Fitting a minibinder to an anti-sigma factor antagonist

The site on this anti-sigma factor antagonist from Pseudonocardia mixes aliphatic side chains with small polar residues and several arginines. A binder has to cover the nonpolar surface while leaving polar and charged groups either in water or paired with a partner. All structures and binding effects here come from computation, not measurement, and may be mistaken.

Target sequence: MDGTDSAHLGVGFSSPRSGLTVLTVRGEVDTLTAPRLETALDELLDLAPDGDGRDLAVDLEGVTFLASSGLGVLIHTARRAARDGRRLFVVATNRAVLRPLEVTGSAQLFTVLPDQAGIPGA

Starting binder, 70 residues: SYDAMSPEQQEEFVRQVFRNFAEKYKALRRRPGDPESAAEAAELLVILLSLFDGFGLSLEEREAVLREIQ

A model of the two together, with the target as the first chain:
């Protein structure tokens, strides 16, 4: 369900396995779309544990551009999760996502995986 | 990992992130005639604002970082 105007970001939830909910993101995360990403991550944080439990998972393989505003949202979310002892898994293999994490030294906030199969649990 | 750190360790991690940022920025500024270094330094400043927000730094903490990198 893609917007063609200022919303170049698609978000959705998927359940690749029983008890695991993954936020899937496609498109560009910039100043205009970062609030939509933040809202979706807040919803993920608020989900009651369902099988896999406490950790969060976001799949960014479909993200073609990650601006600093999107990085800020991810950092904020990871820190909120950590307050409850929860990790934020980030699925990404492309440099559009990986390079901002590397450049800022913020990668330790996340557990970065090449695909969803590595996410622990259910 | 960050989630396994004590609150004190988490605060030190955050300080280290900004310390590393400041050192990287200052190293780029020591080469003023290099256009690539200047462009990278400008990019780091744009990123800084998002790091301030993401890590939730207070105004005093943000001012301290800005003073360090001048």
């Amino acid at each position: 369900m893609d917007g063609t105007d200022s919303a170049h970001l698609g978000v959705g939830f998927s359940s690749p396995r029983s008890g695991l909910t993954v936020l899937t993101v496609r498109g560009e995360v910039d100043t205009l779309t970062a609030p939509r990403l933040e809202t979706a991550l807040d919803e993920l944080l608020d989900l009651a544990p369902d099988g896999d439990g406490r950790d969060l998972a976001v799949d960014l393989e479909g993200v073609t551009f990650l601006a600093s505003s999107g990085l800020g949202v991810l950092i904020h979310t990871a820190r909120r999760a950590a307050r409850d002892g929860r990790r934020l898994f980030v699925v990404a293999t492309n440099r559009a996502v990986l390079r901002p994490l590397e450049v800022t030294g913020s990668a330790q906030l996340f557990t970065v995986l090449p695909d969803q199969a590595g996410i622990p649990g259910a | 990992s960050y989630d396994a750190m004590s609150p004190e360790q988490q605060e030190e991690f955050v300080r280290q992130v900004f310390r590393n940022f400041a050192e990287k920025y200052k190293a780029l500024r020591r080469r003023p005639g290099d256009p690539e270094s200047a462009a990278e330094a400008a990019e780091l400043l744009v990123i800084l604002l998002s790091l301030f927000d993401g890590f939730g730094l207070s105004l005093e903490e943000r001012e301290a970082v800005l003073r360090e990198i001048q």

Each trial mutates the running best, initially the starting binder. Target residues are marked as such, and all others belong to the binder.

Trial 1 makes D3A in the binder's N-terminal loop, where the aspartate rests against target A82 and R87. The mutation is predicted to strengthen binding greatly and is carried forward. Alanine keeps both contacts, so these alone do not explain the gain. Aspartate forms no salt bridge with the arginine and may pay for shedding water without compensation.

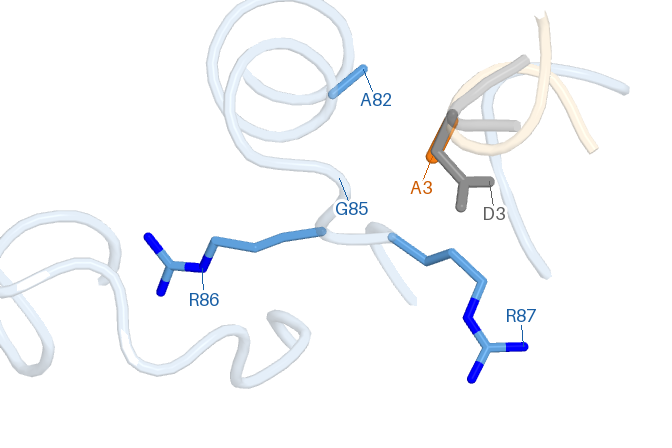
D3A, with the old side chain in gray, the new one in orange, and target A82, G85, R86 and R87 in blue. These views use one predicted model apiece and draw its polar contacts as dashes; the text follows the consensus of the predictions, so the two can differ.

Trial 2 tests K24L in helix 1, where the lysine hydrogen-bonds to the backbone of target V103. Binding is predicted to weaken, so K24 stays. Leucine only grazes that valine and has no side-chain donor, making the lost hydrogen bond the likely cost.

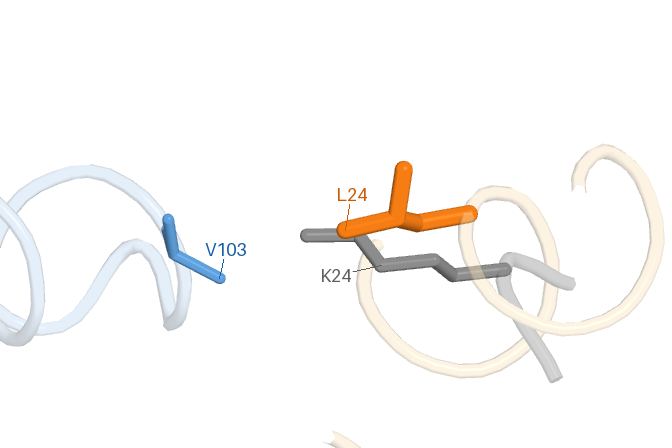
K24L beside target V103.

Trial 3 is V17F, at a helix 1 valine that scarcely reaches target T104 and G105. It is predicted to strengthen binding and joins the running best. The ring lies against target T104, G105 and S106, probably filling space that valine left open. I47 also gains contact with target T104, although Y2 loses a backbone hydrogen bond to target Q108.

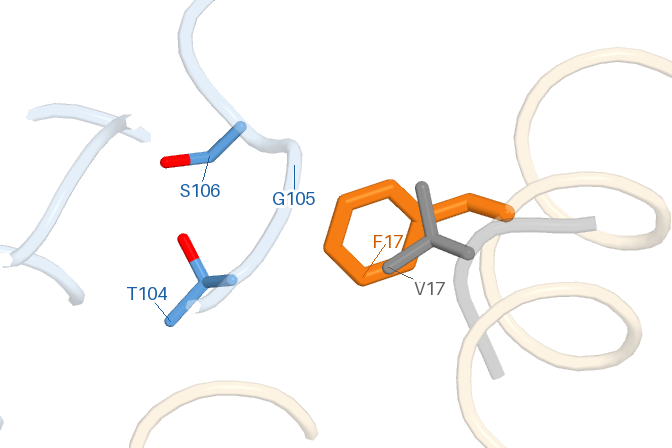
V17F with target T104, G105 and S106.

Trial 4 combines A3Q/Q10E. A3 sits against target A82 and R87, while Q10 in helix 1 brushes target A82. The pair is predicted to weaken binding sharply and is dropped. E10 forms salt bridges with target R79 and R83, but Q3 only skims target G85, and Y2 loses its hold on target R79 and A82. Disturbing the loop may outweigh the new charge pairs, though neither mutation can be blamed alone.

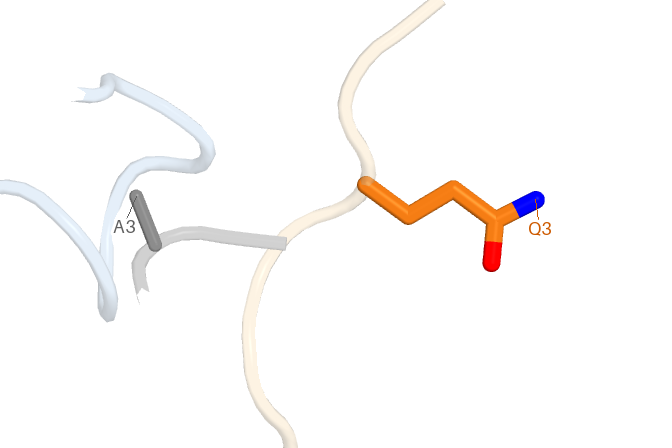
A3Q, with the old binder laid onto the new pose and no target residue near enough to draw.

Trial 5 pairs A3L/L51P, changing the same alanine and a helix 2 leucine that contacts target T104. A large weakening of binding is predicted, and the running best stands. No reliable pose emerges, so new contacts cannot be assigned. Proline lacks the amide hydrogen a helix needs and plausibly disrupts helix 2, but the larger residue at position 3 may contribute.

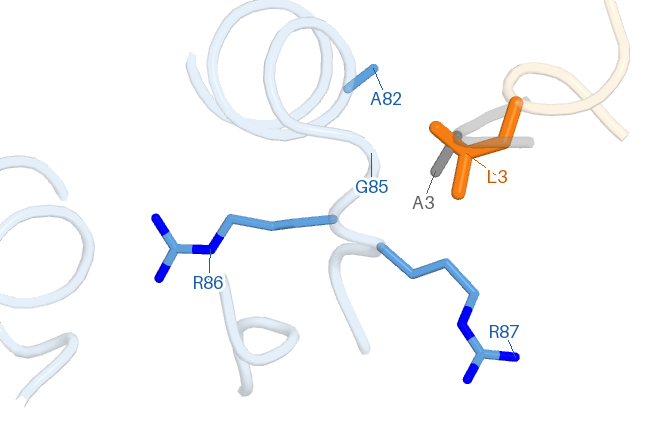
A3L with target A82, G85, R86 and R87.

Trial 6 makes A3K alone, again next to target A82 and R87. This is predicted to weaken binding greatly, and alanine is retained. Lysine touches target A82, R86 and R87, bringing its positive charge close to the last of these. Repulsion is likely, but since aspartate also fares worse than alanine, the broader preference seems to be for a small, neutral residue.

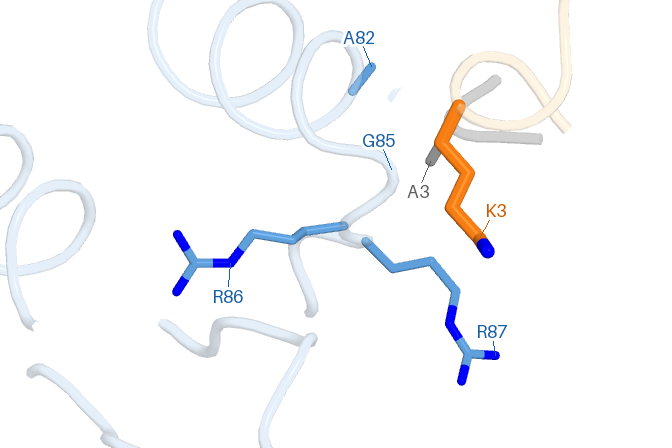
A3K near target A82, G85, R86 and R87.

Trial 7 introduces I47F/S50G in helix 2. I47 contacts target S68 and T104, while S50 hydrogen-bonds to the side chain of target S68 and the backbone of target S68 and S69. Together the mutations are predicted to strengthen binding greatly, and both are kept. F47 spreads across target A67, S68, L71, P100 and T104, and both new residues hydrogen-bond through their backbones to target S68. E40 and E43 now meet target V103, and E43 also lies against target R99. Broader nonpolar coverage may outweigh the lost serine bonds, with glycine perhaps allowing a closer approach, but the two contributions are not separated.

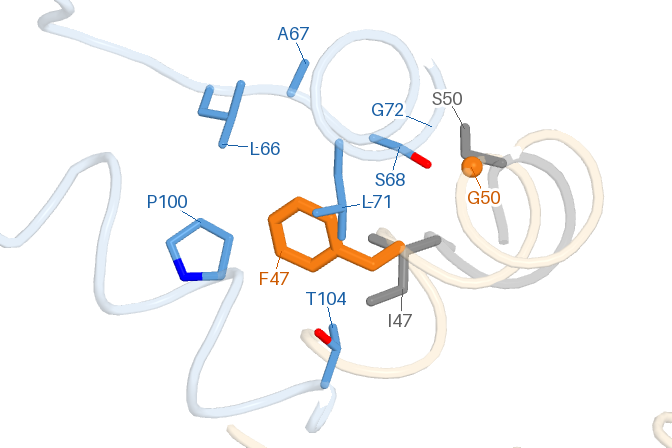
I47F/S50G among target A67, S68, L71, P100 and T104.

Trial 8 tries L51M at the leucine touching target T104. Predicted binding is essentially unchanged, and the running best keeps leucine. Methionine makes the same contact, suggesting that a nonpolar chain of similar size serves equally well.

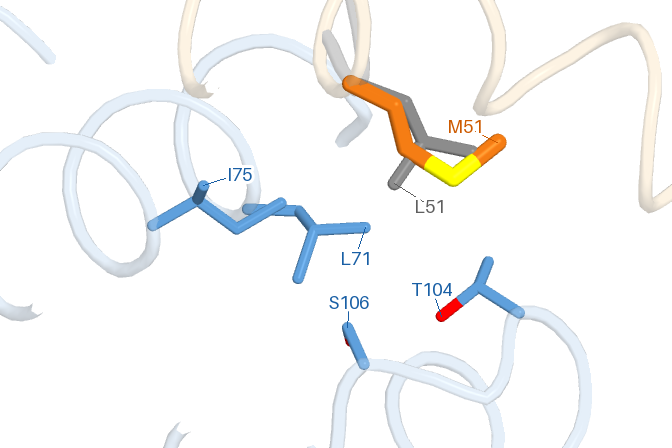
L51M with target L71, I75, T104 and S106.

Trial 9 applies E40Q/F55W in helix 2. E40 touches target V103, while F55 contacts target I75, R79 and L109 and hydrogen-bonds to that arginine through its backbone. Binding is predicted to weaken substantially, so neither mutation is kept. W55 preserves the phenylalanine's contacts, but Q40 has no stable partner, E43 slips from target R99, and F47 loses target A67 and its hydrogen bond to target S68. Either the larger ring or the lost charge could be shifting the helix.

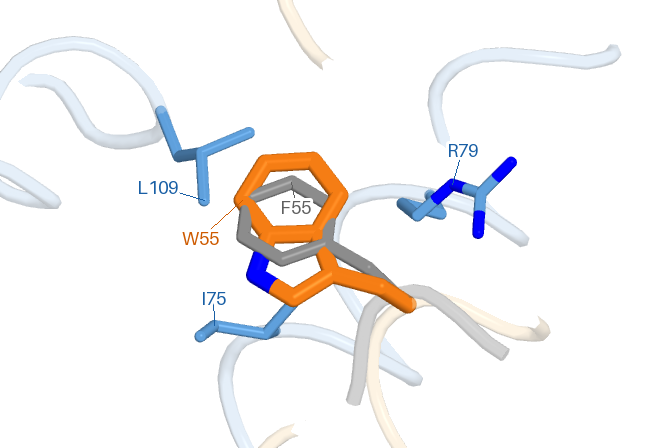
F55W beside target I75, R79 and L109.

Trial 10, F17A, replaces the ring lying on target T104, G105 and S106. It is predicted to weaken binding severely and is set aside. Alanine hardly reaches target T104. Q10 and V14 pick up contacts, but Y2 loses its hydrogen bond to target R79, and the packing of E40 and E43 loosens. Together with the valine comparison, this suggests that the position needs enough bulk to span the gap.

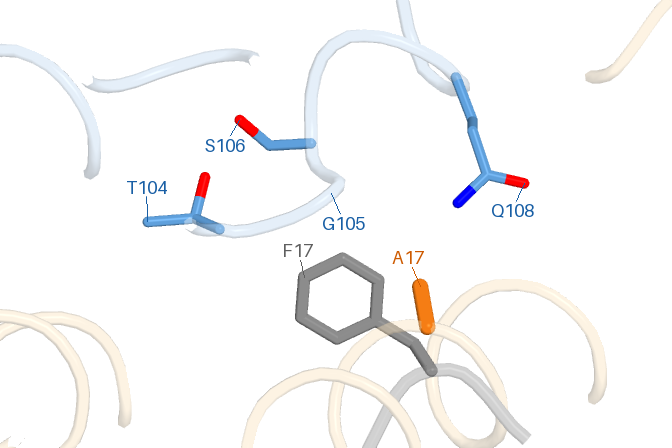
F17A with target T104, G105, S106 and Q108.

Trial 11 places L44Y in helix 2, where leucine leans on target V103. The prediction is weaker binding, so L44 remains. Tyrosine keeps the contact and hydrogen-bonds to that valine's backbone, while K24 loses its own bond there. E40 also leaves target V103, and E43 stops packing against target R99. The new bond appears to displace an existing one at some cost in fit.

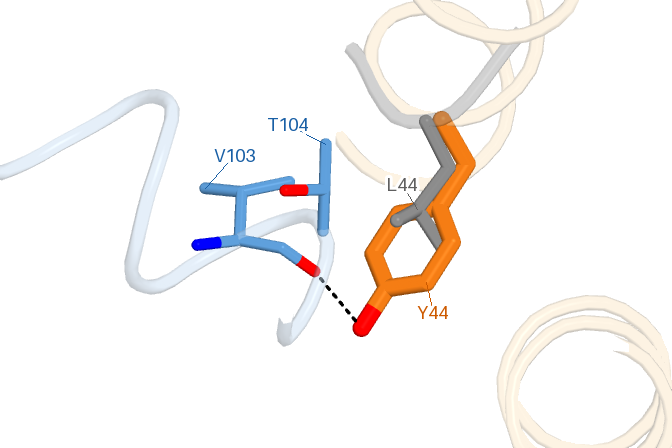
L44Y near target V103 and T104.

Trial 12 is F17W/K24M, changing the ring on target T104, G105 and S106 and the lysine bonded to target V103. The combination is predicted to weaken binding greatly and is discarded. W17 hydrogen-bonds to the backbone of target T104 but packs against that residue alone. M24 makes only slight contact with target V103, and E40 and E43 lose their packing. The missing lysine bond probably matters, as with K24L, so tryptophan's own effect is uncertain.

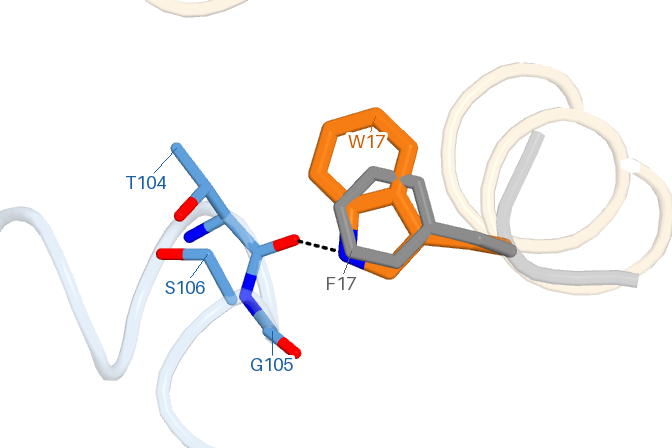
F17W with target T104, G105 and S106.

Trial 13 tests L48F, at a helix 2 leucine that just brushes target S68. Much weaker binding is predicted, leaving the running best unchanged. F48 reaches target T104, and L51 gains target S68, L71 and I75. However, the K24 hydrogen bond disappears, as does the packing of E40 on target V103 and E43 on target R99. The ring may reseat the helix, trading useful contacts for less useful ones.

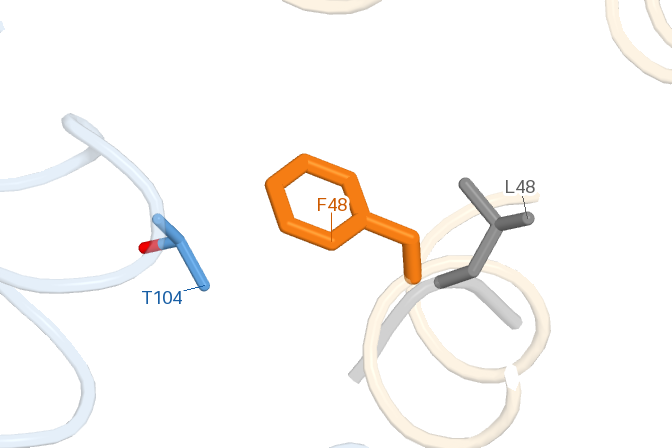
L48F beside target T104.

Trial 14, F47Y, adds a hydroxyl to the ring covering target A67, S68, L71, P100 and T104. Binding is predicted to stay about the same, and F47 is retained. Tyrosine keeps the backbone hydrogen bond and most of the packing, exchanging target A67 for target V103. The shared aromatic ring seems to be what counts.

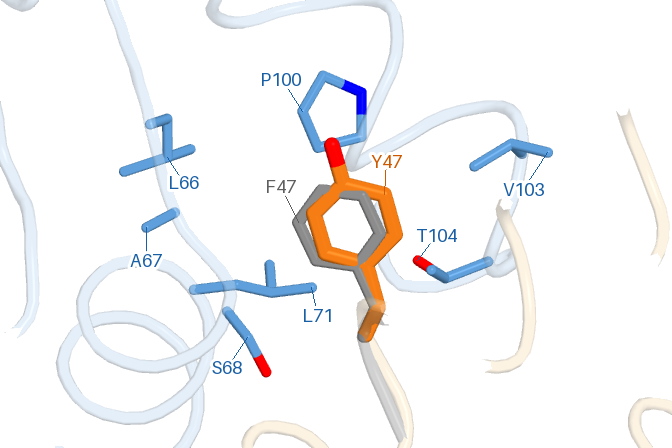
F47Y among target A67, S68, L71, P100, V103 and T104.

Trial 15 makes G54I in helix 2, where glycine lightly touches target G72, I75, H76 and R79. This is predicted to weaken binding sharply, so glycine stays. Isoleucine presses against target G72 and I75, but V46 loses its backbone hydrogen bond to target S68, and E40 and E43 lose contacts. A branched side chain here may wedge the surfaces apart.

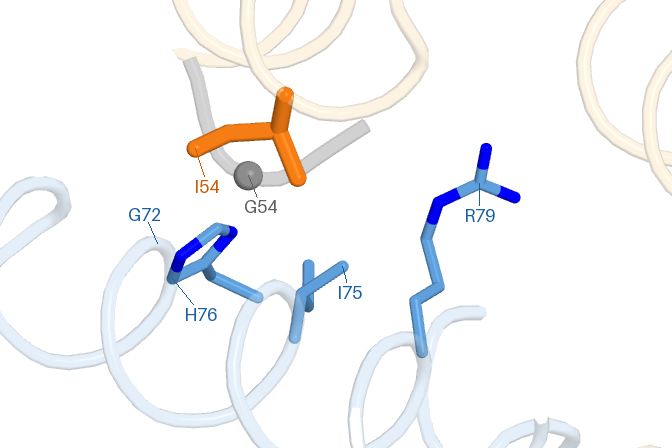
G54I facing target G72, I75, H76 and R79.

Trial 16 tries Y2W in the loop, where tyrosine hydrogen-bonds to target R79 and rests on target R79, A82 and L109. Predicted binding weakens greatly, and Y2 is kept. Tryptophan loses both that bond and target A82. The backbone of G54 now bonds to the arginine, but F55 no longer packs against it, and E40 and E43 again loosen. Tyrosine's hydroxyl can accept a hydrogen bond and may help position the arginine in a way that indole cannot.

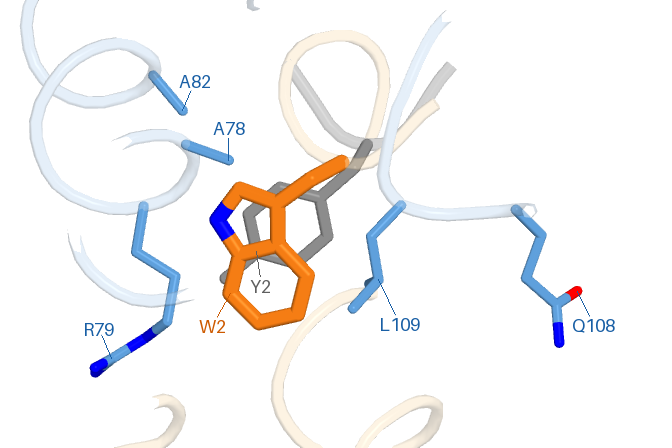
Y2W with target A78, R79, A82, Q108 and L109.

Trial 17 combines S1D/F55Y. The terminal serine grazes target R87, and F55 lies on target I75, R79 and L109. The pair is predicted to weaken binding and is not carried forward. Both positions keep their contacts, which therefore offer no clear explanation. Elsewhere F17 loses target S106 and the E40 and E43 contacts thin out, hinting at a shift that either mutation could cause.

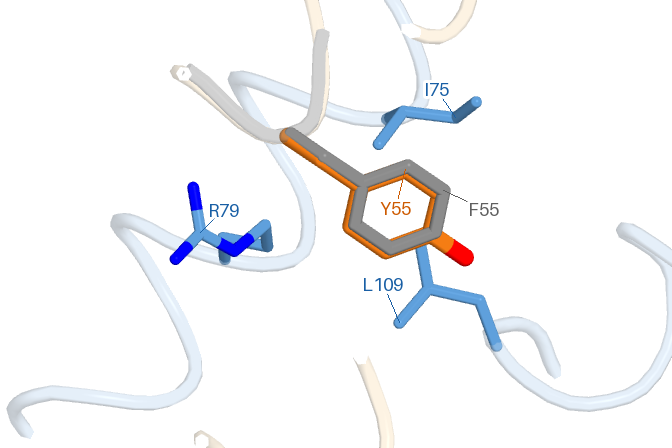
F55Y near target I75, R79 and L109.

Trial 18 makes L51A at the leucine against target T104. Binding is predicted to weaken, and leucine remains. Alanine gives up that contact and only brushes target I75. Since methionine is tolerated, the position probably needs a longer nonpolar chain.

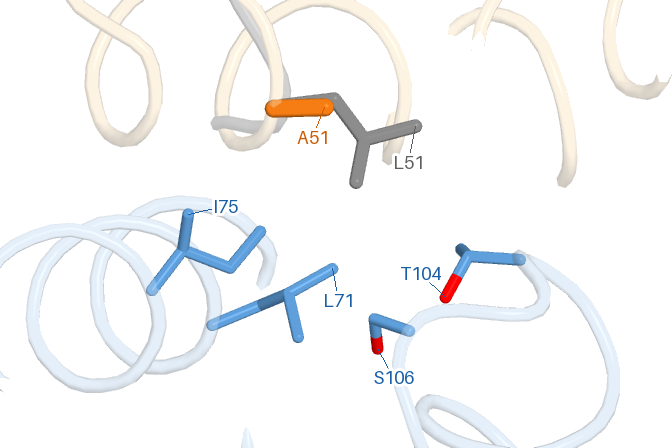
L51A with target L71, I75, T104 and S106.

The best design in the series is that of trial 7, carrying D3A/V17F/I47F/S50G. It is predicted to bind far more strongly than the start, and its interface is modelled with confidence.

Final sequence: SYAAMSPEQQEEFVRQFFRNFAEKYKALRRRPGDPESAAEAAELLVFLLGLFDGFGLSLEEREAVLREIQ

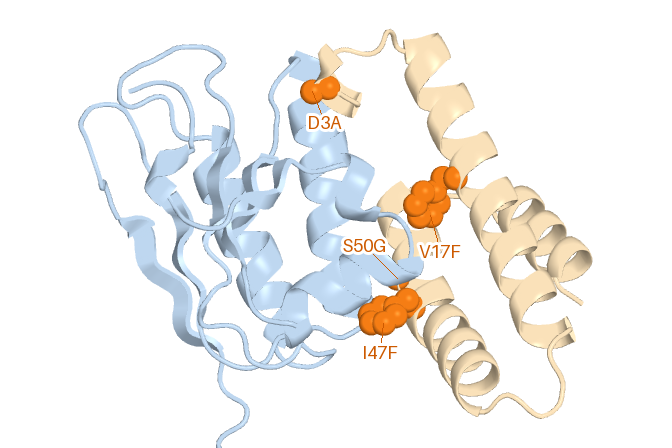
The final complex, with the target in pale blue, the binder in pale orange, and side chains that differ from the start as orange spheres.

The predictions favor a binder that covers the surface around target T104 with two aromatic rings: phenylalanine at position 17, and phenylalanine or tyrosine at 47, tested alongside glycine at 50. Leucine or methionine suits position 51. Around target R79 and L109 they favor Y2 and F55, with F13 resting on target Q108 and L109. Polar contacts complete the interface: K24 bonds to the backbone of target V103, E43 forms a salt bridge with target R99, and the helix 2 backbone bonds to target S68.

They also favor keeping alanine at 3 and glycine at 54. Changes to avoid are charge at 3, tryptophan at 2, a nonpolar residue at 24, alanine at 17 or 51, the aromatics tried at 44 and 48, and probably proline within helix 2. Many variants with weaker predicted binding gain a local contact while loosening those at target R99 and V103, so added bulk looks worthwhile only where it leaves that edge of the interface seated.